Designing a nanobody against a Psychrobacter terminase

The site on this Psychrobacter terminase posed a mixed chemical problem. A loop carrying aromatic and acidic side chains lay beside a helix in which glycines left shallow gaps among larger residues. A binder had to fit both surfaces while compensating any polar groups it stripped of water. The structures and binding effects described here, however plausible, were computed and never measured.

Target sequence: MNDQVKPVVIDARAAAYAGEAIRVLGVVLPASGRVMLKKQATWKEQPVPKDNAVVVTDTPMIFDYWDMSFNESEQMAEVMAVYNEAQRSGLILIEDALRRYEPKDVIQMRKMDERGKVLDFDSMGITNGHMAVLLAIWAARKIHGGYLMSTAPITLDDSSNDKDSDYGLMPFSI

Starting nanobody: QVQLVESGGGLVQAEGSLRLSCLVSGDTFSGNRMGWYRQAPGKQREFVARILNPEITRYADSVRGRFTISKDNSKKTLYLQMGSLQPEDTAVYYCRLNSEDDYWGQGTQVTVSS

This is the structural model for those sequences.
Amino acid sequence: MNDQVKPVVIDARAAAYAGEAIRVLGVVLPASGRVMLKKQATWKEQPVPKDNAVVVTDTPMIFDYWDMSFNESEQMAEVMAVYNEAQRSGLILIEDALRRYEPKDVIQMRKMDERGKVLDFDSMGITNGHMAVLLAIWAARKIHGGYLMSTAPITLDDSSNDKDSDYGLMPFSI
Amino acid sequence: QVQLVESGGGLVQAEGSLRLSCLVSGDTFSGNRMGWYRQAPGKQREFVARILNPEITRYADSVRGRFTISKDNSKKTLYLQMGSLQPEDTAVYYCRLNSEDDYWGQGTQVTVSS
Repeated sequence: MNDQVKPVVIDARAAAYAGEAIRVLGVVLPASGRVMLKKQATWKEQPVPKDNAVVVTDTPMIFDYWDMSFNESEQMAEVMAVYNEAQRSGLILIEDALRRYEPKDVIQMRKMDERGKVLDFDSMGITNGHMAVLLAIWAARKIHGGYLMSTAPITLDDSSNDKDSDYGLMPFSI
Repeated sequence: QVQLVESGGGLVQAEGSLRLSCLVSGDTFSGNRMGWYRQAPGKQREFVARILNPEITRYADSVRGRFTISKDNSKKTLYLQMGSLQPEDTAVYYCRLNSEDDYWGQGTQVTVSS
């Protein structure tokens, strides 16, 4: 059951911002975090668990099923930081139909602090298309991060090695 | 082909803690969503928590901040750490693995006395 390169599908749905509600489909390689984004043509279908997609949305109250929800006051700084890092690292491939929704076109960071977090940003003009793209990239980062934490590649298993720290504090376990 | 076996339930006093375990036998564990559900007497089964990976978890509002879901892929075990338990947490807790097929365990009883 080794799927180191098996892609994960992201279903990103935004409806809390300007414009029509937008659904973006993402395909991410968990080991690298590289993600390709495609516009999904229909908003109408409710996400269901059997579709095996990671569902992320800014309007969780309108769906019966979702994996990640976005709250602007809590998550916008993280979402912007993740986007900025992924963009600089060349991890994002956007199909032509989504180029009008590239976040760099409507989001300007005015300052970053020592931690790389956005201190202030201008999000005027952000639409549901931009937000769906941002949500898909945010989910891709979480999938990548979770992959790194969940796979204990070679890391460790030389079992004896880090077991001094031992108290089972490795993030991969309980 | 897949079997889920819960353990760790029992009787505990209010404000106490328990850790539930769910051992998965069979070949399908990593990459699948797993979760905990519970059913109190006379009530419908309700969602408690779900995990895809350590970065993607979801909790019911009633347990957020008190319960922590995790899984250990090497041991094929799902965990639910329950803290600050209250009598209303009394229920049979079920493990679920959601893949192309939907699998449930047989449940473990948690009873919280006041």

Numbering runs sequentially along each chain and follows no antibody scheme. Every change was made in the nanobody and judged against the best design so far, initially the starting sequence.

Step 1. In D27N/R50K/T57I/R58Y, both arginines had hydrogen-bonded to the backbone of target W66, with R50 resting against target Y65 and R58 against W66 itself. T57 had grazed target D67, and D27 had no steady partner. The set was predicted to be strongly deleterious, leaving no reliable binding pose. Loss of the arginines' hydrogen bonds was a possible cause.

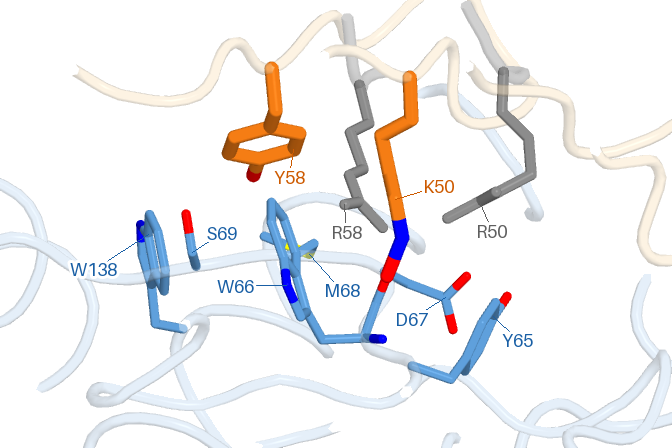
R50K and R58Y near target Y65, W66 and D67, with old side chains gray, new ones orange and target residues blue. Only one of the repeated predictions is pictured each time, with dashes for its possible hydrogen bonds; the discussion ignores those that don't recur across predictions.

Step 2. T28G/R33Q/R50G/I56Q replaced R50, the unengaged T28 and two well-connected residues. R33 in CDR1 had formed a salt bridge with target D67 and hydrogen bonds to target Y65 and the A53 backbone. I56 in CDR2 had nestled among target D67, M68, K142 and I143. The predicted effect was severely deleterious, and the complex became uncertain. Removing positive charge and a hydrophobic contact together may have been too costly.

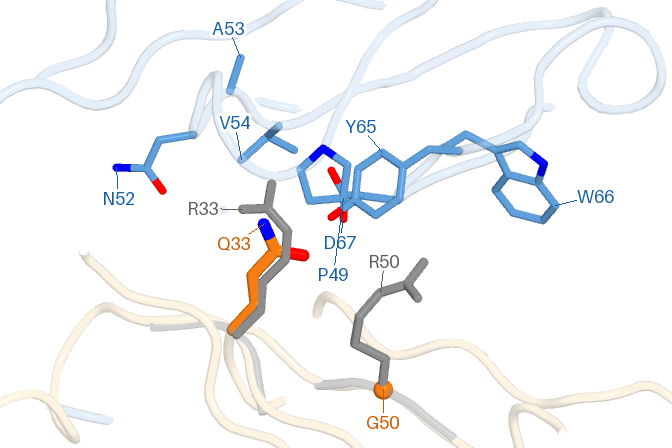
R33Q and R50G near target A53, Y65, W66 and D67.

Step 3. P54L altered a CDR2 proline that lay against G146 and M149 of the target helix. This was predicted to be highly deleterious, with no dependable pose. Proline's compact ring probably fitted the shallow surface, or held the loop in shape, better than leucine.

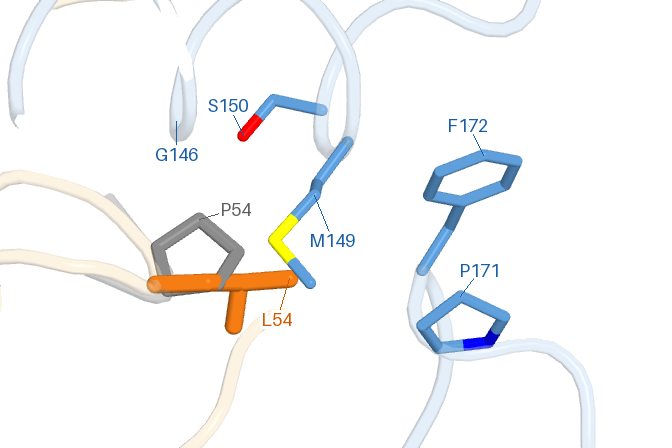
P54L near target G146 and M149.

Step 4. T28D/N53L/I56H/R58Y changed T28, I56 and R58 along with N53, which sat against target G146. A large deleterious effect was predicted, and the nanobody could not be placed reliably. Histidine may have suited the nonpolar niche of I56 poorly, though no single change could be blamed.

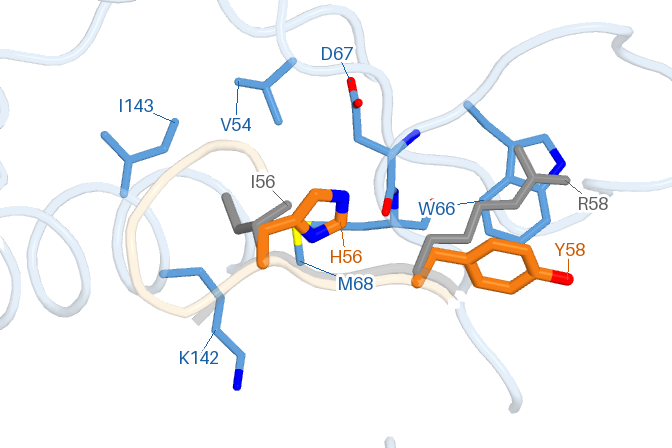
I56H and R58Y near target W66, M68, K142 and I143.

Step 5. R50N/N53S/I56F/T57E altered residues that touched the target's loop at Y65 to M68 and its helix at K142 to G146. The combination was predicted to be strongly deleterious and gave no trustworthy complex. Phenylalanine may have crowded the junction, and glutamate may have been repelled by target D67.

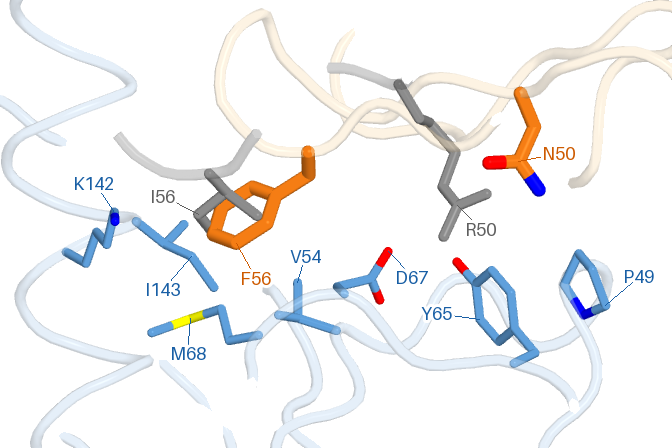
I56F and R50N near target Y65, D67, M68 and I143.

Step 6. R33E/L52G/P54I/R58K replaced the salt-bridging R33, the helix-facing P54, R58 beside target W66, and L52, which brushed target V54. The prediction was again heavily deleterious, with the pose unresolved. Reversing the charge opposite target D67 was one plausible cause.

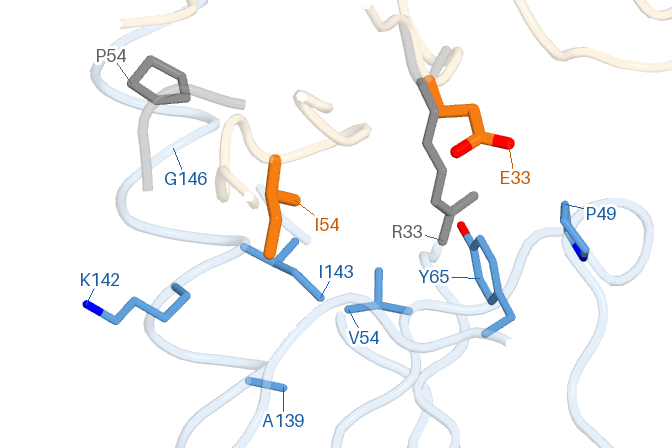
R33E and P54I near target Y65, I143 and G146.

Step 7. R50P changed only the arginine that met target Y65 and the W66 backbone. It was predicted to be severely deleterious, and no credible pose remained. Proline could not donate the hydrogen bond and may also have distorted the nanobody's backbone.

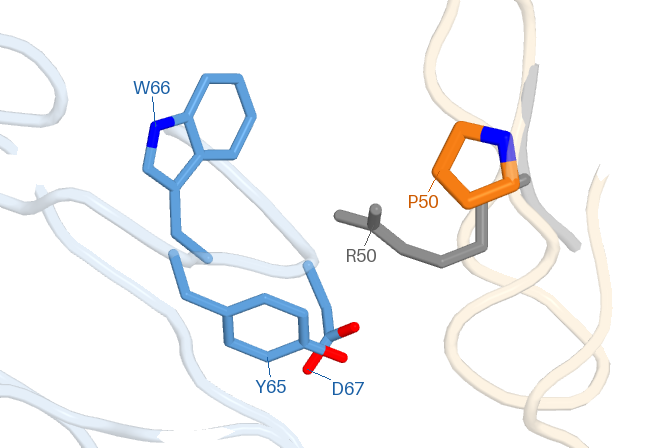
R50P near target Y65, W66 and D67.

Step 8. L52T put a small polar residue where leucine had only skimmed target V54. A strongly deleterious effect was predicted, with no reliable placement. So slight a contact did not explain the result, and leucine may instead have supported CDR2 itself.

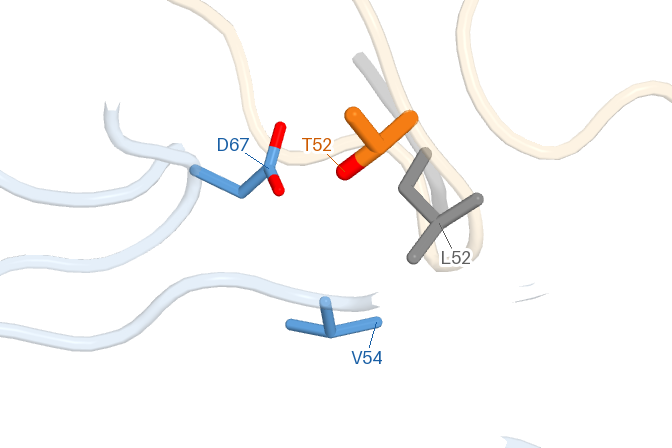
L52T near target V54 and D67.

Step 9. N53K lengthened and charged the side chain lying against target G146. The change was predicted to be highly deleterious, leaving the pose in doubt. Asparagine's particular size and hydrogen-bonding geometry may have mattered so close to the helix.

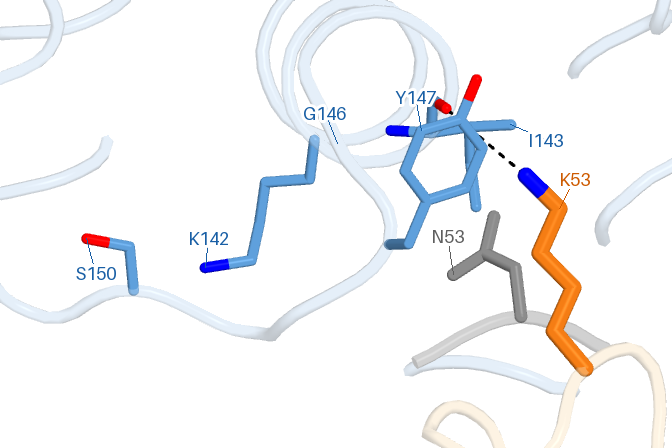
N53K near target K142, G146 and Y147.

Step 10. E55D shortened a CDR2 glutamate that lay across target K142, G145, G146 and M149 and formed a salt bridge with K142. Although it conserved the charge, it was predicted to be strongly deleterious, and no convincing complex emerged. Aspartate probably offered too little hydrocarbon to cover this patch.

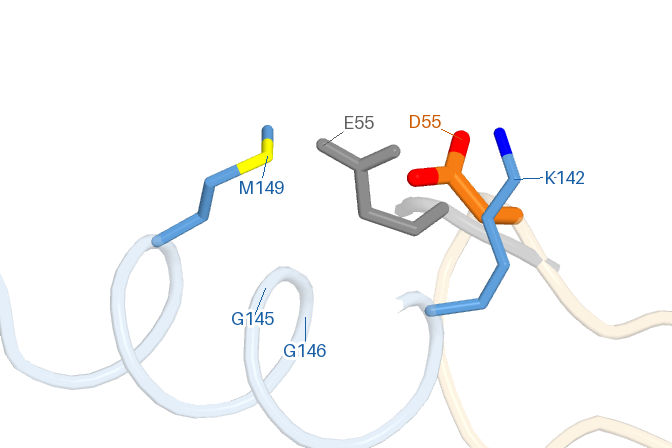
E55D near target K142, G145, G146 and M149.

Step 11. D27L/N53S/T57P/R58Q changed the unengaged D27 and the residues beside target G146, D67 and W66. The predicted effect was severely deleterious, without a settled pose. Proline may have bent CDR2, but its effect was not separable from the other changes.

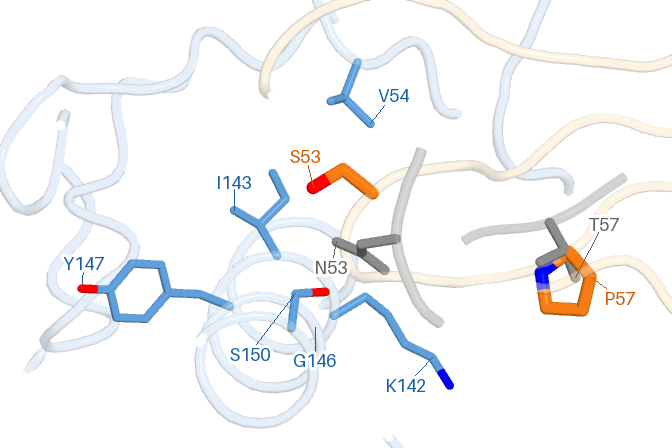
N53S and T57P near target V54, K142 and G146.

Step 12. R58L replaced the arginine that met both the side chain and the backbone of target W66. This was predicted to be strongly deleterious, and the binding mode became uncertain. Leucine presumably lacked both the reach and the hydrogen-bond donors of arginine.

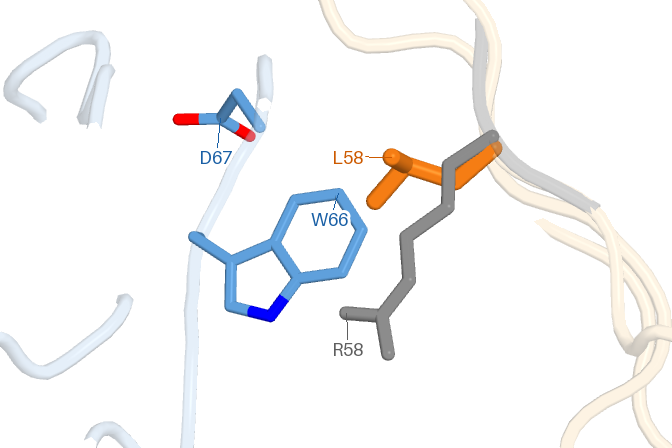
R58L near target W66 and D67.

Step 13. D27Y/N53G/R58Y/N98D combined changes at the unengaged D27, N53 and R58 with one in CDR3, where N98 had grazed target P49. A large deleterious effect was predicted, with no dependable pose. The set altered two positions already sensitive on their own, so either could have been responsible.

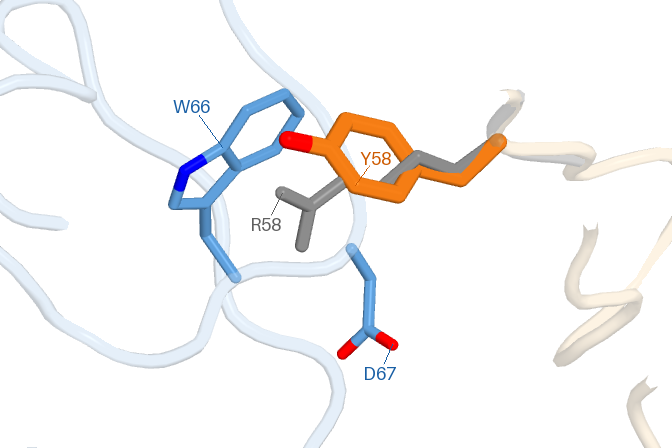
R58Y near target W66 and D67.

Step 14. T28I/F29Y/S30Y/D102S changed three CDR1 residues and one in CDR3, none of which had a steady target contact. The set was predicted to be strongly beneficial and was carried forward as the best design so far. In a shifted pose, Y30 lay against target P30, I143, G146 and Y147 and hydrogen-bonded to the backbones of I143 and Y147. Y29 reached target K6, S102 hydrogen-bonded to target D51, and I28 remained unengaged. R33 added close contact with target D67, and R50 gained a salt bridge to it. Meanwhile, P54 lost target M149, and E55 lost target G145 and G146. Tyrosine at position 30 seemed well suited to a nonpolar surface with accessible backbone groups, but the credit belonged to the whole set.

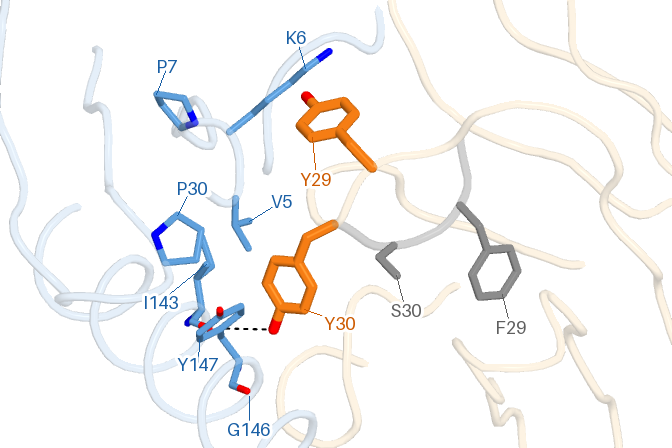
S30Y and F29Y near target K6, P30, I143 and Y147.

Step 15. L52I/R58K/S99G/E100D altered R58 at target W66, L52 near target V54 and I143, and two CDR3 residues that skimmed the target loop from K50 to N52. The set was predicted to be deleterious and was not kept. K58 still touched target W66 but lost the backbone hydrogen bond, while I52 met target D67, and G99 and D100 stayed marginal. P54 regained target M149 and E55 regained target G145, but Y30 no longer nestled against target I143, nor R33 against target D67. The losses apparently outweighed the gains.

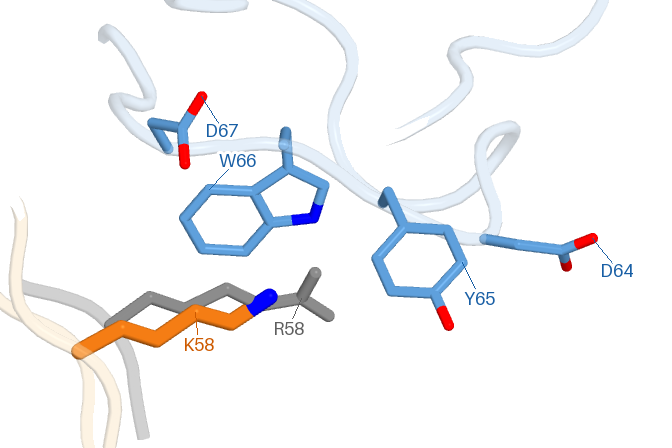
R58K near target D64, Y65 and W66.

Step 16. Y29D/Y30W/T57Y/R58V replaced the tyrosines at target K6 and the helix, together with T57 near target D67 and R58 at target W66. The prediction was strongly deleterious, and the pose was no longer reliable. Tryptophan lacked tyrosine's hydroxyl, although losing R58 might have sufficed.

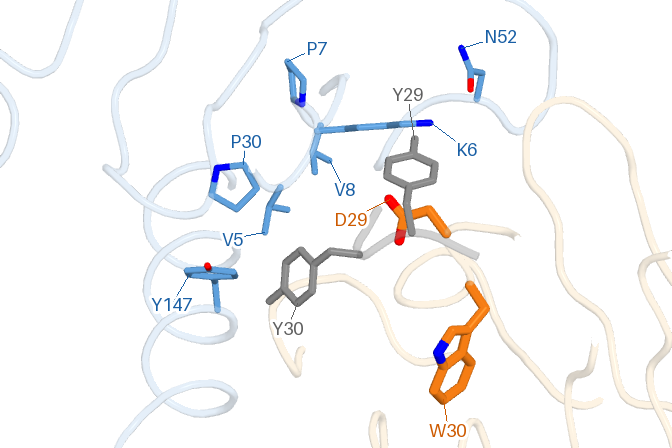
Y30W and Y29D near target K6, P30 and Y147.

Step 17. N53Y/E55D/R58Y/E100Y changed R58, the marginal E100 and two helix-facing residues. N53 by now hydrogen-bonded to the backbone of target K142, and E55 lay against target K142 and M149. These changes were predicted to be highly deleterious, yielding no credible complex. Tyrosine may have been too bulky at position 53, and E55D had already fared badly alone.

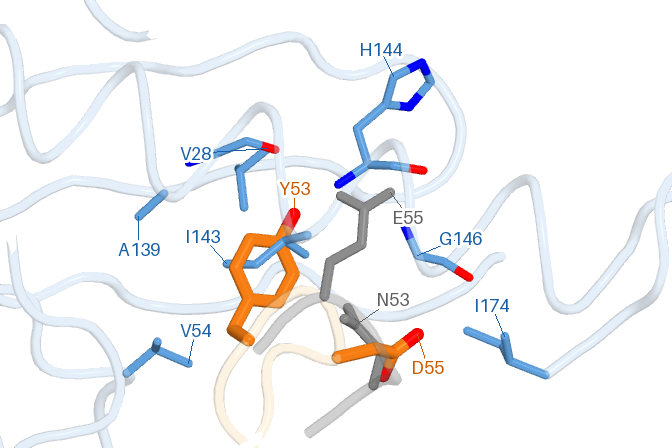
N53Y and E55D near target A139, I143 and G146.

Step 18. E55L made the side chain against target K142 and M149 nonpolar. It was predicted to be beneficial and was retained. L55 kept both contacts and added target G145, while P54 returned to target M149. Together with the result for aspartate, this suggested that hydrocarbon coverage mattered more here than negative charge.

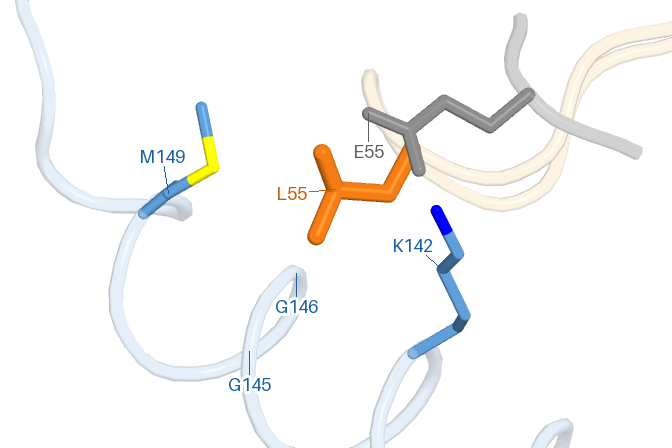
E55L near target K142, G145 and M149.

The best design overall carried T28I/F29Y/S30Y/E55L/D102S. It had a confidently modelled interface and was predicted to bind far better than the starting nanobody.

Final nanobody: QVQLVESGGGLVQAEGSLRLSCLVSGDIYYGNRMGWYRQAPGKQREFVARILNPLITRYADSVRGRFTISKDNSKKTLYLQMGSLQPEDTAVYYCRLNSEDSYWGQGTQVTVSS

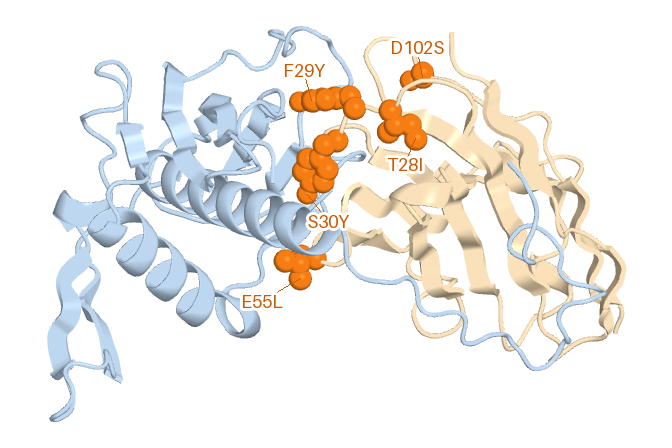
The final complex, with the target pale blue, the nanobody pale orange and side chains that differ from the start as orange spheres.

Against the target's loop, the predictions favored arginines at nanobody positions 33, 50 and 58. R33 and R50 paired with target D67, and the three together donated hydrogen bonds to target Y65 and the backbones of A53, D64 and W66. I56 supplied a branched aliphatic side chain where that loop met the helix.

Along the target's helix, the predictions favored a small polar N53, a compact P54 and a nonpolar L55. The favored CDR1 added Y30 against target P30, I143 and Y147, and Y29 against target K6, although neither was tested alone. The changes to avoid, by these predictions, were replacing the arginines, even with lysine, shortening position 55 to aspartate, and disturbing L52, N53 or P54. The modelled gains came from preserving that core, extending the contact surface beside it and covering the helix with hydrocarbon.